Student: The target is the replication factor C C-terminal domain-containing protein from Ancylostomatidae.

Target sequence: MHFSEPVQSRCAILRFHKLTDAQLAHRLEEVCAAENVSYNDEGLNALLFTAQGDMRQALNNLQCTVSAYEFVSAENVLKVCDEPHPELMANMLKLCAEQNIREAAQIIHDFYRMGYSPEDIVANMFRVSKTVSLPEYVKMEFMKEIGLCHMRISEGLSSLLQLSGLVAKLCALETK

Starting binder: SKLTKEELKEYYAIQKELQGKFSEKNIVEFFAIMIDLIFDVDGVEIKSFDDLINYLNKELKKAGLPIIEQ

Co-folded model of the target and the binder:
Amino acid sequence: MHFSEPVQSRCAILRFHKLTDAQLAHRLEEVCAAENVSYNDEGLNALLFTAQGDMRQALNNLQCTVSAYEFVSAENVLKVCDEPHPELMANMLKLCAEQNIREAAQIIHDFYRMGYSPEDIVANMFRVSKTVSLPEYVKMEFMKEIGLCHMRISEGLSSLLQLSGLVAKLCALETK
Amino acid sequence: SKLTKEELKEYYAIQKELQGKFSEKNIVEFFAIMIDLIFDVDGVEIKSFDDLINYLNKELKKAGLPIIEQ
Repeated sequence: MHFSEPVQSRCAILRFHKLTDAQLAHRLEEVCAAENVSYNDEGLNALLFTAQGDMRQALNNLQCTVSAYEFVSAENVLKVCDEPHPELMANMLKLCAEQNIREAAQIIHDFYRMGYSPEDIVANMFRVSKTVSLPEYVKMEFMKEIGLCHMRISEGLSSLLQLSGLVAKLCALETK
Repeated sequence: SKLTKEELKEYYAIQKELQGKFSEKNIVEFFAIMIDLIFDVDGVEIKSFDDLINYLNKELKKAGLPIIEQ
């Protein structure tokens, strides 16, 4: 099979920009070994989380983390990337599934007080909802509501009110 | 940011959705947490559902909307 130069070029661009998590993890491990970078598994997972399949983003985040902190831990990666901590966000979603509306609201409030925008919070929440340790039907309903909220915030609706409605909706869902 | 007429209506709708699903205490605590984020309310202490309704009714009256009955 012989592809034209424009087709081959587009295929190479798509492959370069999007990798599976396994491909990304393998490449990150090779770079860390070659550059004598100290890391733990949680730090590697944080690099995968923040890169969203983009190898150039992963390498930039790795470089920034090493320059700032030397050791690549989840905390250090997330500080460099200015991302809400995914374990804390996962706990918020579990609290919603438990119908613990007060504690779920407190976590969202804490993220906002830390300086994260409503859009950053909802985007992080969506990414975490895909992997959180909850039944699949719960995750599917949560992802739907989070995605709708993200769209409304992106359209310029009141972002703080949208977060309030999102937390209320997630906690009130009939997931049993 | 400042409370608008549309924000009051949406907040009332959220409160109505939570009624019947959560205790009064949990609803009050939820709104007390979120009011600090949304209403820029300095010094307002919301300890009971009555306090919450009074605050919301005060804002609804300013906006010219019907008040919430308890």

Tutor: All structures and binding effects here are computed predictions, not laboratory measurements.

Student: How does the binder's E17→L variant stack up against the starting design?

Tutor: Ahead of it in predicted binding. E17, in the binder's first helix, only grazes the target's K169, whereas leucine rests against A168, K169 and A172. A nonpolar side chain probably suits those alanines and the lysine's hydrocarbon stem. This variant becomes the baseline.

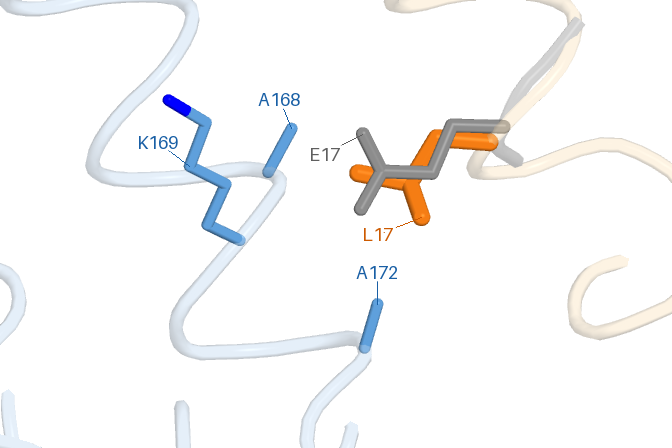
E17→L beside target A168, K169 and A172, with the old side chain gray, the new one orange and target residues blue. Only one of the repeated predictions is pictured each time, with dashes for its possible hydrogen bonds; a bond that most other predictions lack is treated as absent in the text.

Student: Should E7→W/F30→M bind worse than the baseline?

Tutor: Yes, far worse by prediction, with no reliable bound arrangement. Binder E7 hydrogen-bonds to target S158, while F30, in the second helix, contacts target I101, A105, S164, V167 and A168. Losing that ring could be costly, but the two changes cannot be separated.

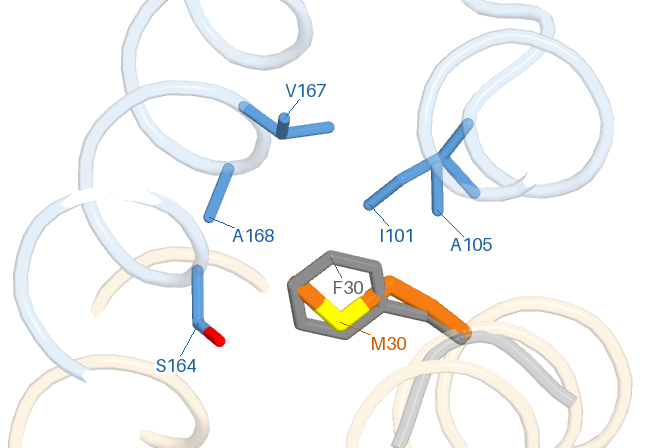
F30→M with target I101, A105, S164, V167 and A168.

Student: Which bin does A32→P belong in: stronger, weaker or no change?

Tutor: Much weaker, as modelled, and the binder's placement becomes uncertain. A32 has no lasting target contact, but proline probably disrupts the second helix, which carries much of the interface.

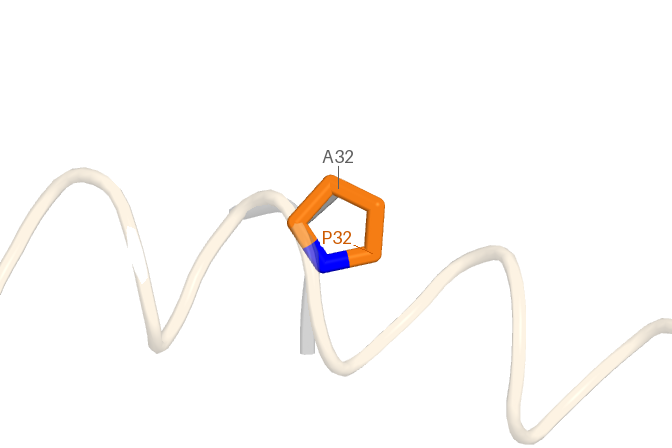
A32→P, with no target residue close enough to draw.

Student: Does binding rise after Y11→M?

Tutor: Yes, it is predicted to rise. Both side chains lie against target L161 from the first helix, so the contacts don't explain the gain, though flexible methionine may fit the leucine better. The change joins the baseline.

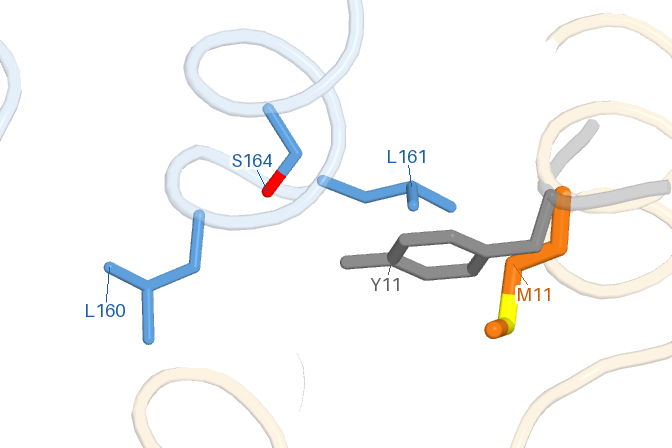
Y11→M near target L160, L161 and S164.

Student: Is I35→G a stronger or weaker binder?

Tutor: Neither; it is computed to be about on par. Neither residue at this second-helix position holds a target contact, which may be why the side chain is dispensable here. The baseline stays.

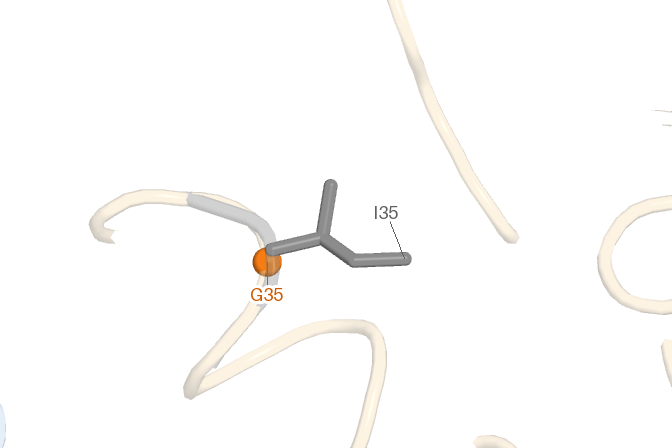
I35→G, with no target residue within drawing range.

Student: Will M11→Y/E24→K let the binder engage the target more strongly?

Tutor: No, less strongly, according to the prediction. Position 11 still touches target L161, and position 24, in the second helix, stays clear of the target. Undoing the earlier methionine gain plausibly accounts for the drop, although the lysine is not isolated.

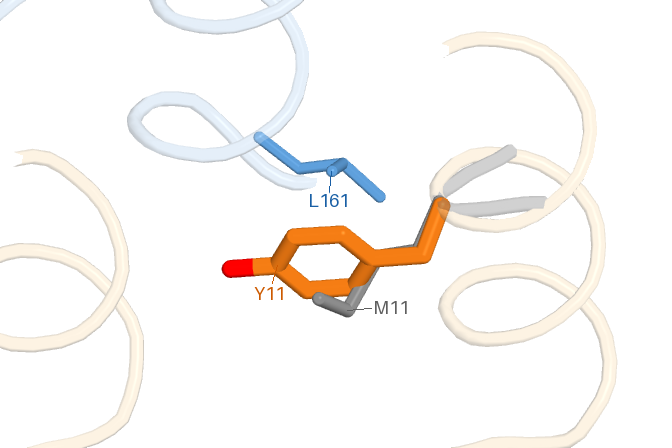
M11→Y beside target L161.

Student: How does E10→K compare with the baseline?

Tutor: Far behind it in predicted binding. E10, in the first helix, leans on target L161; lysine loses that contact and the binder shifts. Binder E7 also parts from target S158, and binder K21 loses its salt bridge to target E174. A positive charge here may unsettle the whole docking.

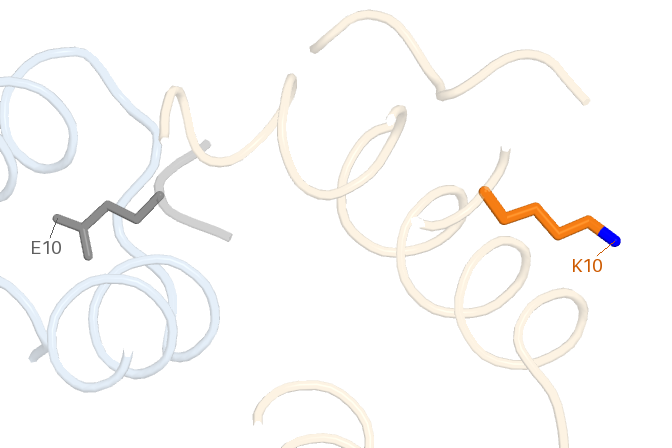
E10→K, with the old binder overlaid on the new pose and no target residue near enough to draw.

Student: Should we expect L17→Y/F22→N to bind worse?

Tutor: Yes, far worse is the expectation, and no dependable complex emerges. Binder L17 covers target A168, K169 and A172, and F22, in the loop between the helices, touches target Q99, I101, C171 and A172. Tyrosine may crowd the first patch, or small, polar asparagine may leave the second bare.

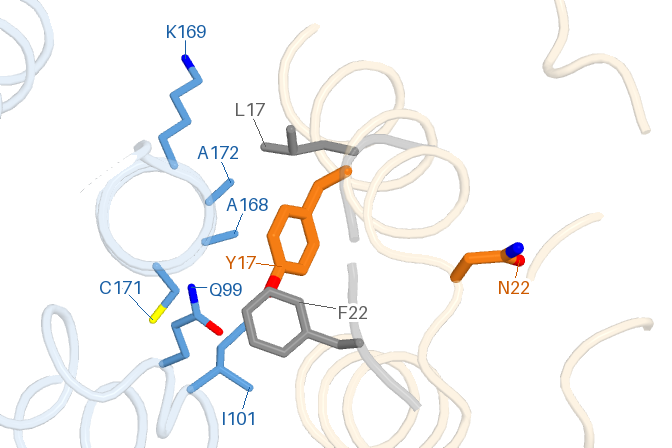
L17→Y/F22→N with target Q99, I101, A168, K169, C171 and A172.

Student: Is F30→V stronger, weaker or unchanged?

Tutor: Much weaker in the model, without a trustworthy pose. This time position 30 changes alone. Valine is nonpolar but probably too short to span the target surface from I101 and A105 across to V167 and A168, as the phenyl ring does.

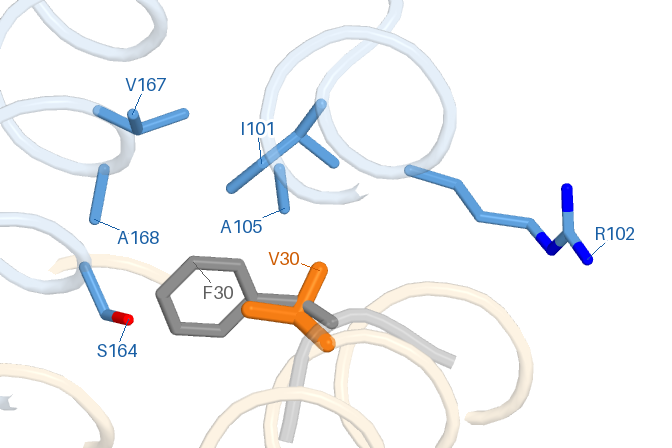
F30→V with target I101, R102, A105, S164, V167 and A168.

Student: Does L18→Q raise binding?

Tutor: No, predicted binding falls sharply, and the binder finds no clear position. L18, in the first helix, sits against target I101 and A168. Glutamine likely brings its amide into a greasy spot that offers few hydrogen-bond partners.

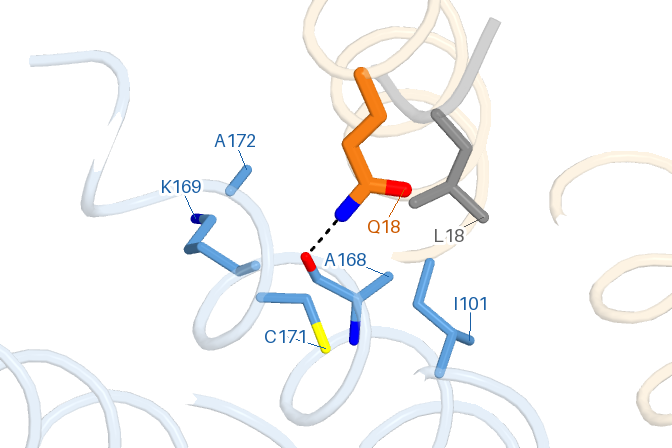
L18→Q with target I101, A168, K169, C171 and A172.

Student: Is E10→Q/I38→D stronger or weaker than the baseline?

Tutor: Neither; the prediction is about level. Glutamine keeps the contact with target L161. In the second helix, I38 only brushes target L160 and L161, and aspartate rests on L160. Binder F39 gains L161, while E7 loses its packing against S158. Position 10 may not need a negative charge, unless the changes offset each other. Neither is kept.

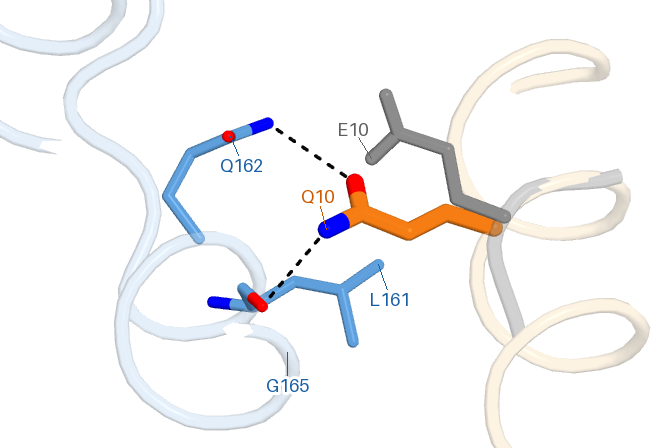
E10→Q near target L161, Q162 and G165.

Student: Will D40→W strengthen the binder's hold?

Tutor: No, the modelled hold is weaker. D40, in the second helix, forms a salt bridge with target R113. Tryptophan instead lies against Y112 and R113, and its bulk may suit this site poorly.

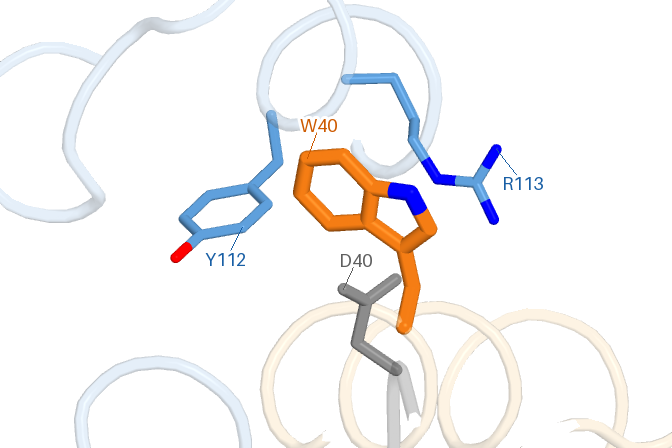
D40→W beside target Y112 and R113.

Student: Where does D40→E stand against the baseline?

Tutor: Roughly level in predicted binding, so it is not adopted. Glutamate trades the R113 salt bridge for a hydrogen bond to target Y112. Binder I38 gains target L161, and K21 loses target E174. The R113 bridge thus seems replaceable, and a polar, acidic side chain may be enough.

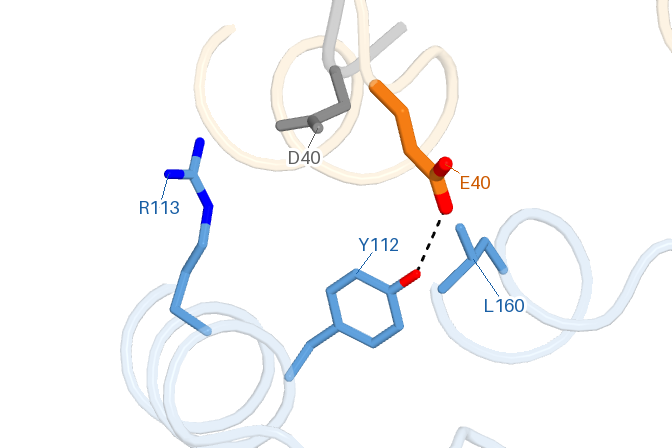
D40→E with target Y112, R113 and L160.

Student: Should M11→L/M34→L bind worse?

Tutor: No, it is expected to bind about the same. L11 keeps target L161. In the second helix, M34 touches target A105 and S164, while leucine retains only S164; binder I38 picks up L161. These similar nonpolar side chains seem tolerated together, and the baseline stands.

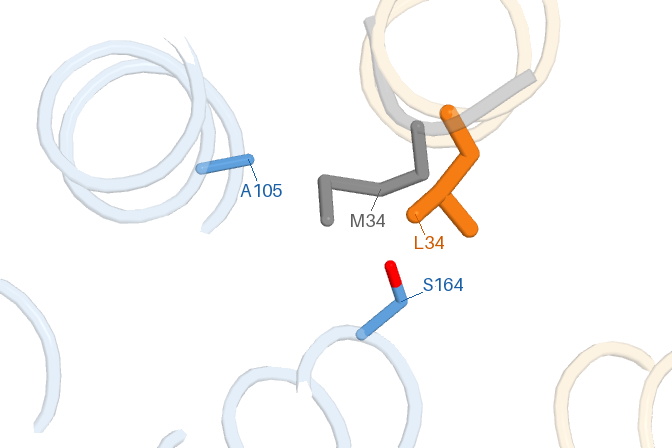
M34→L with target A105 and S164.

Student: How would you sort E24→K/L37→I: stronger, weaker or no change?

Tutor: Stronger, by prediction. Position 24 still makes no target contact. Binder L37 rests on target H109 and Y112, but isoleucine lets go, and binder D36 loses its salt bridge to R113. Meanwhile, binder I35 now reaches target L160 and L161. The second helix may settle more favorably, though neither change can be credited alone. Both enter the baseline.

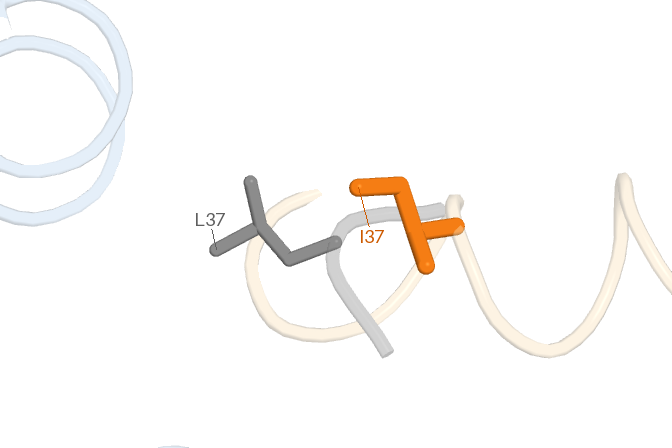
L37→I, with the old binder overlaid on the new pose and no target residue close enough to show.

Student: Does binding go up with I14→R/M34→I?

Tutor: No, computed binding drops steeply. Binder I14 lies on target S164 and G165, while arginine moves to G165 and A168. M34 now reaches target A105, I108, L163 and S164; isoleucine keeps only S164. Binder I35 loses its contacts and E29 its salt bridge to target R102, although D36, I37 and I38 gain contacts. Either a bulky charge at 14 or shorter reach at 34 could be responsible.

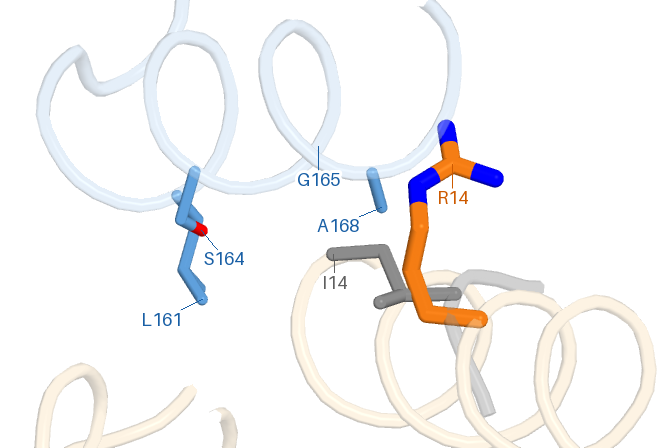
I14→R with target L161, S164, G165 and A168.

Student: Which design is best overall?

Tutor: The one carrying Y11→M/E17→L/E24→K/L37→I, predicted to bind far better than the start, with a confidently modelled interface.

Final binder: SKLTKEELKEMYAIQKLLQGKFSKKNIVEFFAIMIDIIFDVDGVEIKSFDDLINYLNKELKKAGLPIIEQ

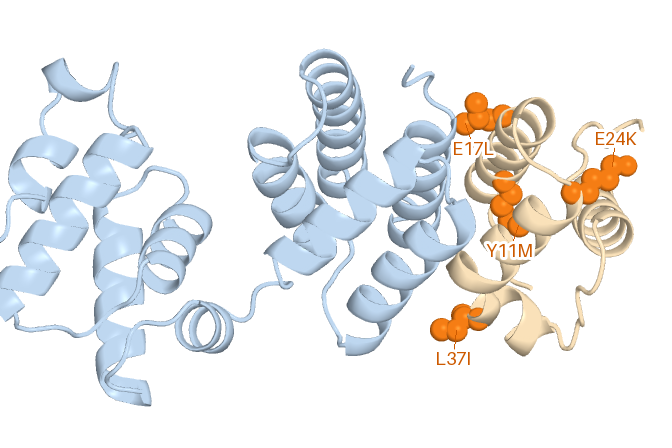
The final complex, with the target pale blue, the binder pale orange and side chains differing from the start as orange spheres.

Student: What does this target want from a binder?

Tutor: The predictions favor nonpolar coverage of the target surface around I101, A105, L161 and A168. On the binder, that means a large ring at 30, leucine at 17 and 18, and methionine or perhaps leucine at 11. I14, F22 and M34 also sit in this interface, though the evidence for them comes from paired changes. At the edges, binder K21 and E29 pair with target E174 and R102, and I35 meets L160 and L161.

The predictions argue against shrinking F30, making L18 polar, putting lysine at 10 or tryptophan at 40, and placing proline within the second helix.